# Side-chain swaps in a minibinder against the UPF0434 protein GCM10011489_32860

The target is the UPF0434 protein GCM10011489_32860 from Actinomycetes: MSQVDGQQLDERLRELLVCPQDLGPLLYVGDQLYNPRLRVAYRVDADGIPVMLINEARPVDDSEHDALLARAAATKP

The starting design is a minibinder of 74 residues: SAEREALARELRARYRELVERFPELRDEAFDEALDRLSPEDFELVLRTLEGAVVRGRRYRATLVGDKIAFVPIQ

The site draws mainly on two stretches of the target, D10 to L23 and R43 to I54. Both are rich in hydrophobic residues, including target L16, L17, V18, P50 and M52, with charged groups such as target R12 and D47 interspersed. The binder meets them with its third helix, two strands and the loop between helix and first strand.

All structures and outcomes here are computed rather than measured, so each statement about binding is a prediction from a modelled interface. Each step makes one swap in the working design, the best so far, and is compared with it.

## 1. L49F

With L49F in the binder's third helix, computed binding drops sharply. The leucine has no stable contact with the target, yet the variant cannot be placed reliably. The contacts do not explain this, although a larger ring may disturb the binder's own packing.

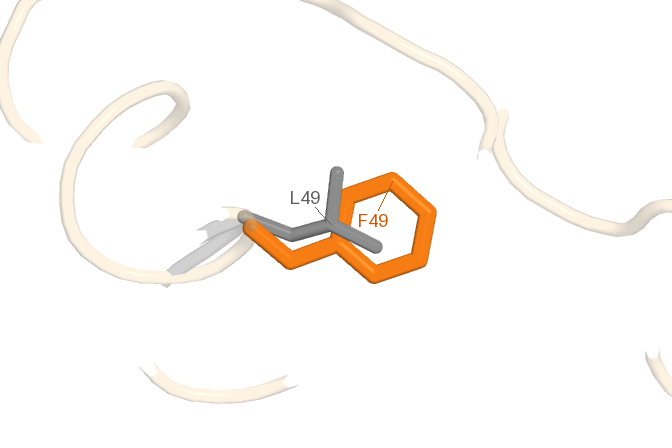
L49F, with the old side chain gray and the new one orange; target residues, blue in the close-ups, are too distant to appear here. Here and below, any dashes link polar atoms that lie close in one sampled model; the text follows the consensus of the predictions, so the two can differ.

## 2. T48L

T48L, in the same helix, ranks far lower. The threonine rests against target P50, whereas with leucine the model finds no convincing arrangement of the two chains. The longer side chain may be hard to accommodate here.

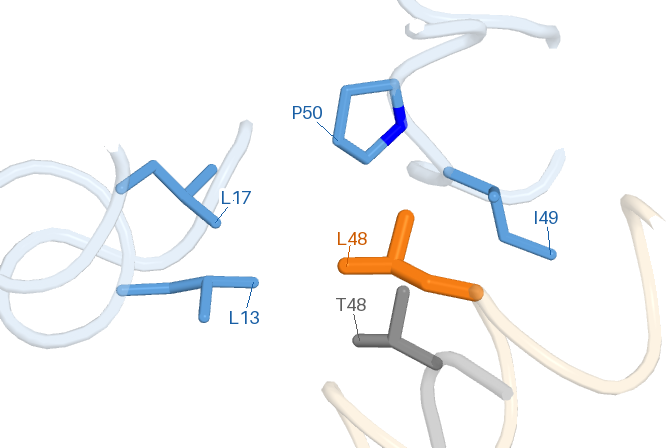
T48L beside target L13, L17, I49 and P50.

## 3. D41G

The D41G variant is much less likely to bind, by the model. This third-helix aspartate lies against target R12 and L16 and forms a salt bridge with the arginine. Glycine leaves the binding mode uncertain, plausibly because it both removes that side chain and loosens the helix.

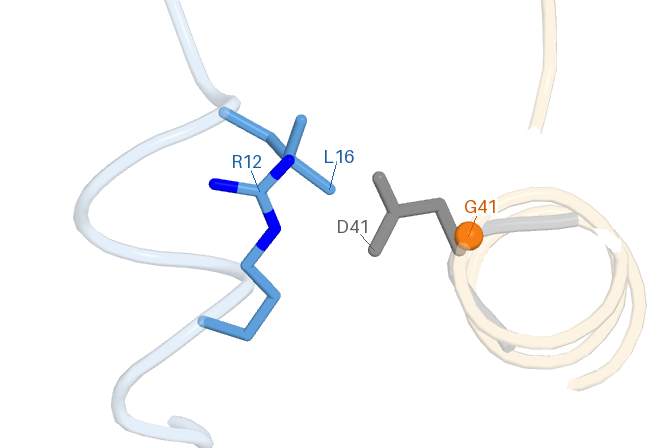
D41G laid onto the earlier design's pose, with target R12 and L16.

## 4. A69V

Computed binding goes down with A69V, in the binder's second strand. Alanine only grazes target V18, P20 and L23, while valine presses on the proline. Binder I68 gains packing against target L16 and L17, but binder R57 loses target L53 and binder K67 loses target L16. The added bulk appears to shift how the binder sits.

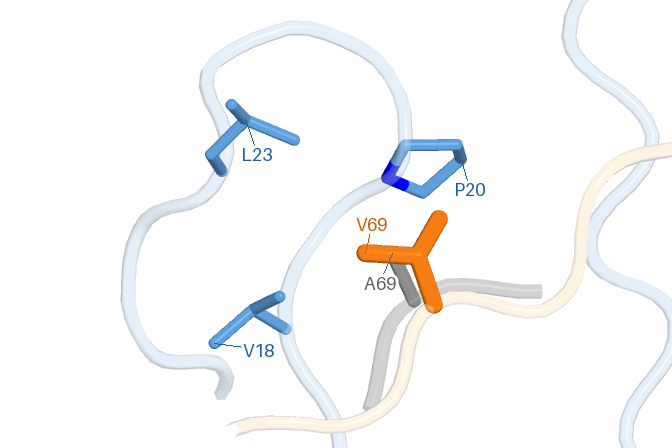
A69V with target V18, P20 and L23.

## 5. A52S

A52S, in the third helix, ranks higher and enters the working design. Serine, like alanine, only brushes target I49, and binder L44 loses its contact with target L13. The swap adds a hydroxyl with little bulk, but the contacts offer no clear reason for the gain.

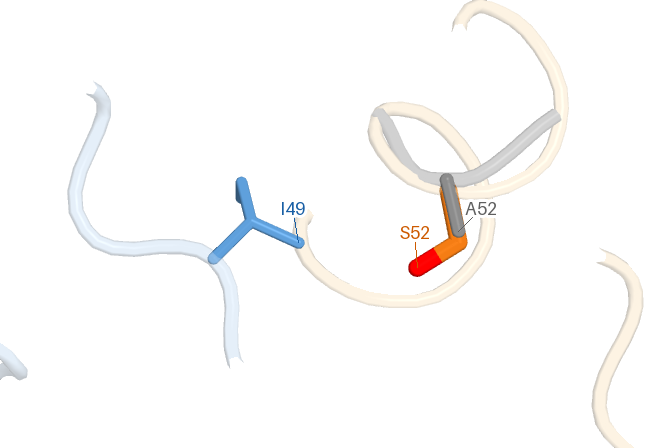
A52S next to target I49.

## 6. K67F

K67F, in the second strand, is expected to hurt. Phenylalanine keeps the lysine's packing against target L16 and V18, but its ring cannot donate the hydrogen bond to the backbone of target E15. That loss probably outweighs a new salt bridge between binder R57 and target D45.

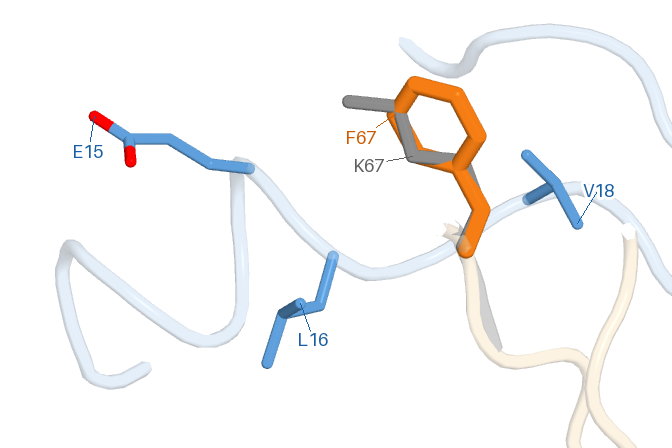
K67F with target E15, L16 and V18.

## 7. F70H

Computed binding falls steeply with F70H. The phenylalanine reaches from the second strand to target L17 and M52, and with histidine no reliable complex emerges. A polar ring is probably a poor partner for these hydrophobic side chains.

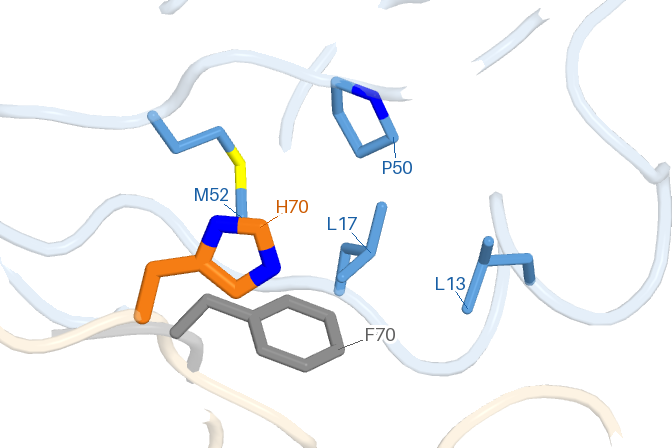
F70H among target L13, L17, P50 and M52.

## 8. D41E

D41E ranks far below the working design. Glutamate retains the charge that pairs aspartate with target R12, but the model can no longer position the binder with confidence. Together with the glycine result, this suggests that the site beside target R12 and L16 needs an acid of a particular reach.

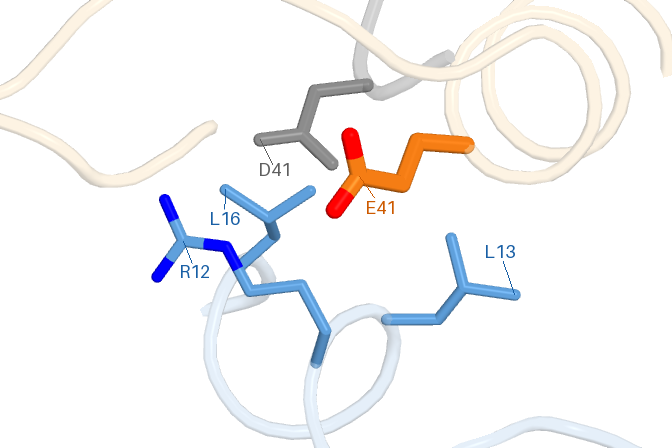
D41E beside target R12, L13 and L16.

## 9. L44F

By the model, L44F makes binding much less likely. The leucine, on the third helix, sits against target D10 and R12, while the phenylalanine variant has no dependable placement. A rigid ring may be too large for the space between the chains.

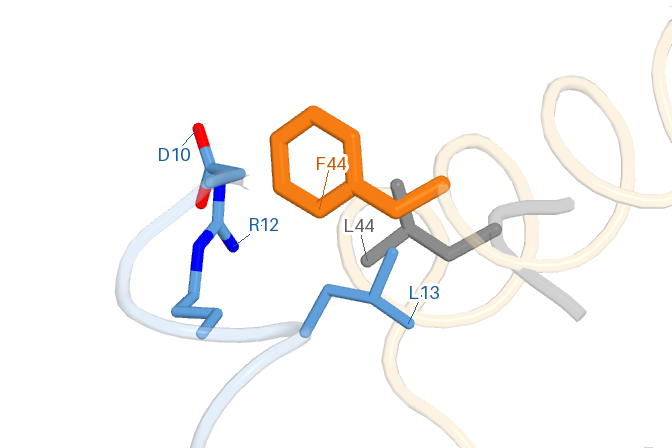
L44F with target D10, R12 and L13.

## 10. R57M

R57M, in the binder's loop, leaves computed binding about level and is not kept. Methionine preserves the packing on target V51 and L53 and removes a positive charge near target R43. Binder R55 gains contact with target I49, while binder Y59 loses target L53 and moves its hydrogen bond from the backbone of target M52 to that of P50. These changes may cancel, or packing may matter more than charge here.

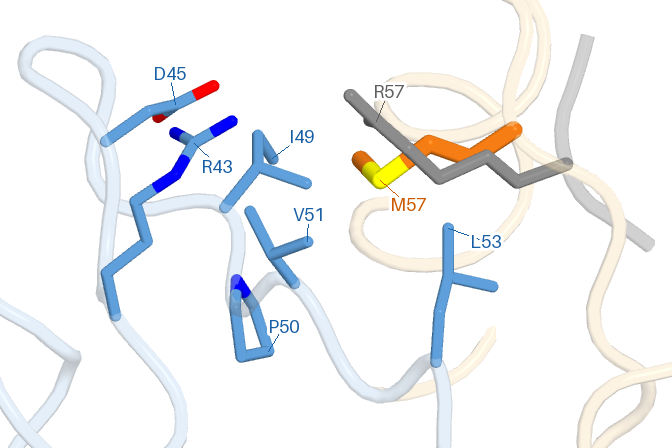
R57M with target R43, D45, I49, P50, V51 and L53.

## 11. S52L

S52L is expected to hurt considerably. Leucine turns the serine's glancing contact with target I49 into real packing, and binder R57 gains a salt bridge to target E56. However, that arginine leaves target V51, and binder P72 leaves target I54. Filling this space seems to cost the fit elsewhere.

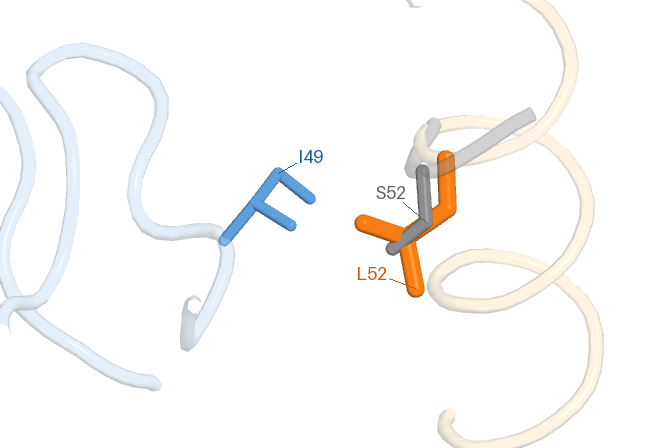
S52L next to target I49.

## 12. F70L

Computed binding goes up with F70L, which joins A52S in the working design. Leucine contacts the same target residues as phenylalanine, L17 and M52, and binder R57 forms a salt bridge with target D45. A smaller, more flexible hydrophobic side chain may settle more comfortably onto this patch.

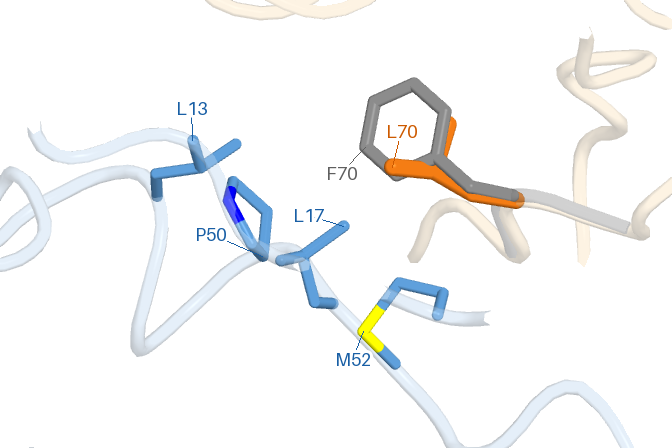
F70L among target L13, L17, P50 and M52.

## 13. I68L

The I68L variant ranks much lower. Both residues tie the second strand to target L16 and V18 through backbone hydrogen bonds. Leucine adds packing on target L16 and L17, while binder V64 loses target V18. These contacts hardly explain so large a fall; perhaps isoleucine, which branches at its β-carbon, better supports the strand conformation.

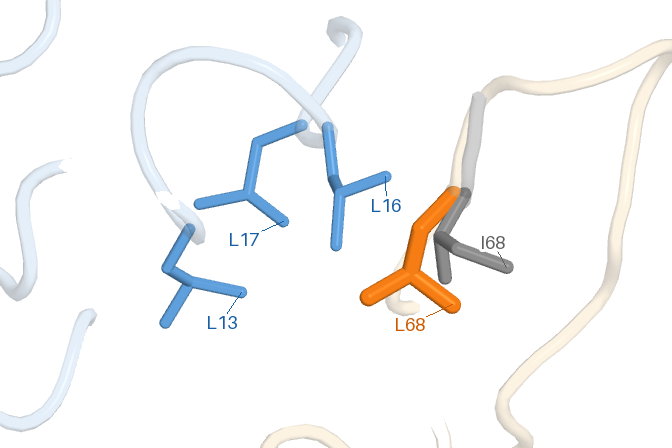
I68L beside target L13, L16 and L17.

## 14. A69D

A69D sends computed binding far down. Aspartate presses against target V18 and L23, which alanine only skims. Binder I68 gains packing on target L16 and L17, and binder V64 loses target V18. The likely cost is a charge partly stripped of water among hydrophobic neighbours.

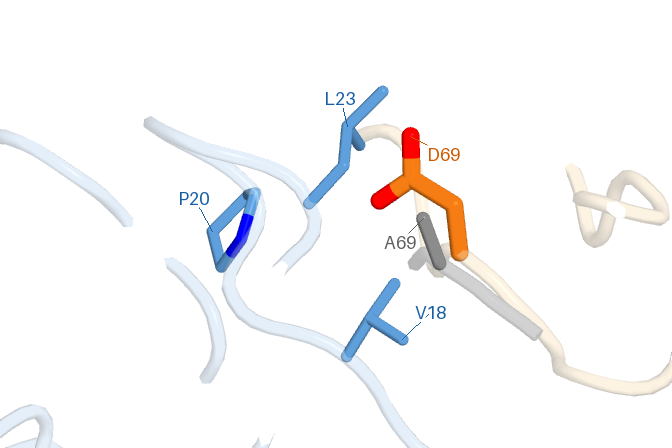
A69D with target V18, P20 and L23.

## 15. L70I

With L70I, the design is far less likely to bind, by the model. Leucine's packing on target L17 and M52 gives way to an uncertain complex. Because the two residues are isomers of similar hydrophobicity, shape is the probable cause: branching next to the backbone may not suit this patch.

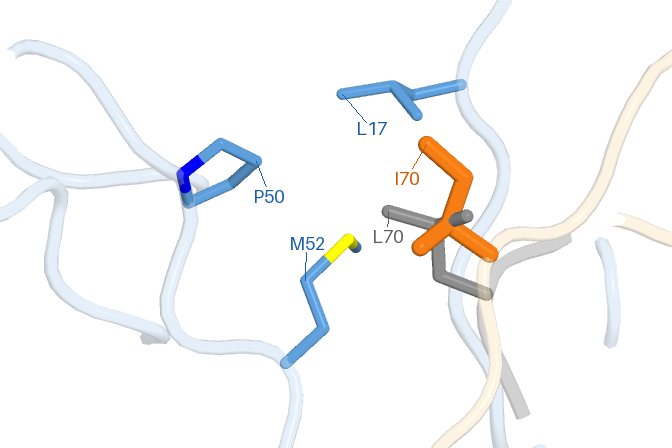
L70I with target L17, P50 and M52.

## 16. L70E

L70E ranks far lower, and the model cannot settle on a bound arrangement. Glutamate would bring a carboxylate to where leucine meets target L17 and M52. As with histidine, the result suggests that this surface tolerates polar groups poorly.

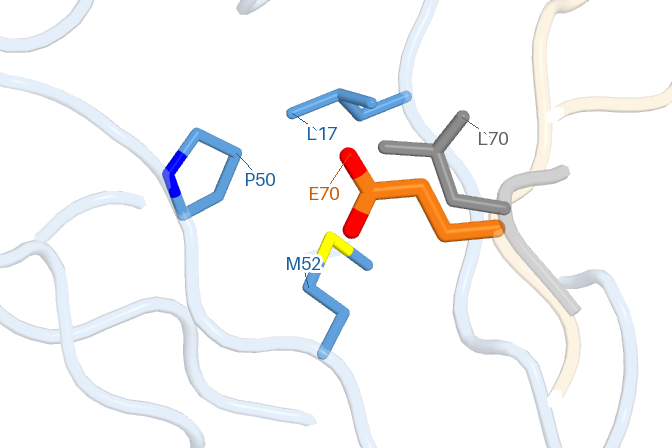
L70E beside target L17, P50 and M52.

## 17. A69V

A69V, now made alongside binder S52 and L70, lowers computed binding sharply. Alanine's light touch on target V18 and L23 becomes firmer packing on target P20 and L23. Binder I68 again gains target L16 and L17, but binder V64 loses target V18 and L23, and binder R57 loses target L53. Every larger residue tried here fares worse, which points to limited room.

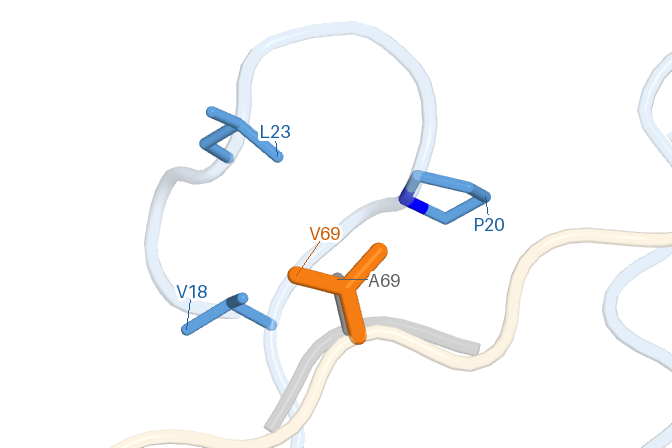
A69V beside target V18, P20 and L23.

## 18. T48L

In the current working design, T48L is expected to hurt, though less severely than in step 2. Leucine keeps the threonine's contact with target P50 and also reaches target L13. Binder L44 gains target L13 as well, and binder I68 gains target L17. The added contacts do not explain the decline, but both attempts favor the smaller threonine.

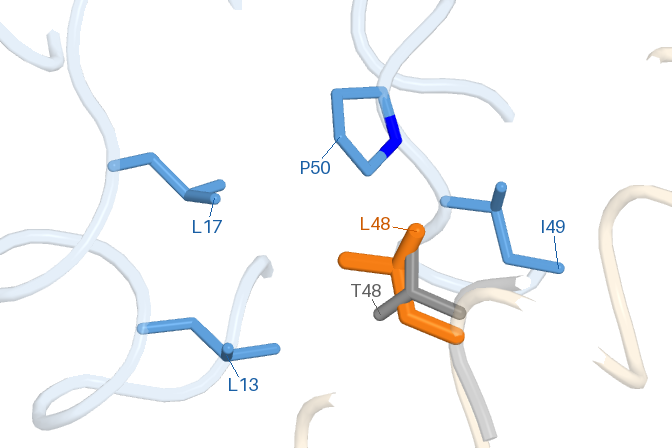
T48L with target L13, L17, I49 and P50.

## 19. L25M

L25M makes the design more likely to bind, by the model, and is kept. Neither residue at this binder loop position holds a lasting contact with the target. Elsewhere, binder I68 gains packing on target L17, and binder R57 loses its salt bridge to target D45. The benefit is presumably indirect, perhaps arising from the binder's internal packing.

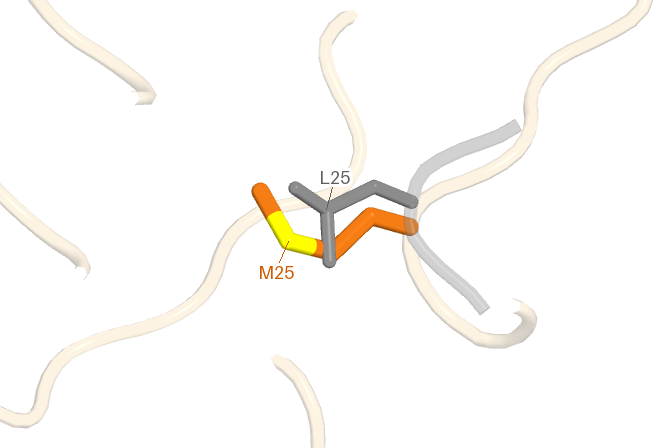
L25M, with no target residue near enough to be drawn.

## The final design and what the target favors

The best design carries L25M, A52S and F70L, ranks far above the start and has a confidently predicted interface: SAEREALARELRARYRELVERFPEMRDEAFDEALDRLSPEDFELVLRTLEGSVVRGRRYRATLVGDKIALVPIQ

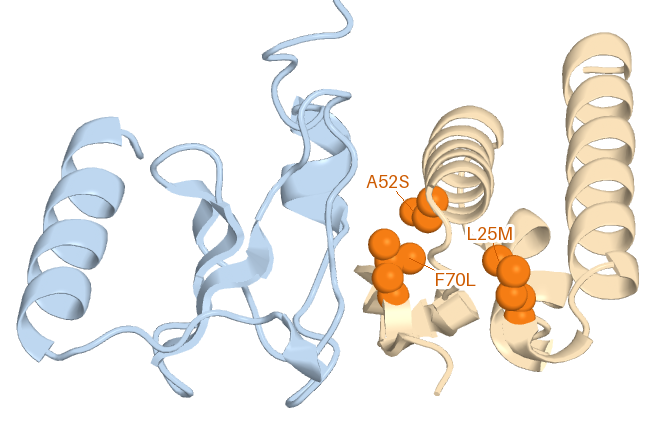
The whole final complex, with the target pale blue, the binder pale orange and the side chains that differ from the start shown as orange spheres.

The predictions favor a binder strand that pairs with the backbone of target L16 and V18. Along this strand, binder position 67 prefers lysine, which hydrogen-bonds to the backbone of target E15, over phenylalanine. Position 68 prefers isoleucine to leucine, and position 69 prefers alanine to a larger or charged residue. Binder position 70 does best with leucine against target L17 and M52; phenylalanine is tolerated, whereas isoleucine, histidine and glutamate are strongly disfavored.

On the binder's third helix, the model favors aspartate at 41 to pair with target R12, leucine at 44, threonine at 48 against target P50, and a small serine at 52 near target I49. Binder position 57 accepts either arginine or methionine over target V51 and L53. Away from the interface, methionine is preferred to leucine at binder position 25.

The remaining interface positions are untested by swaps. Binder R55 pairs with target D45 and D47, binder Y59 lies on target M52 and L53, binder V64 on target V18 and L23, and binder P72 on target L53 and I54.

Overall, the predictions argue against extra bulk on the third helix and against polar groups on the strand's hydrophobic contacts. They also caution against assuming that a conservative swap is harmless, or that a new contact improves the fit of the whole interface.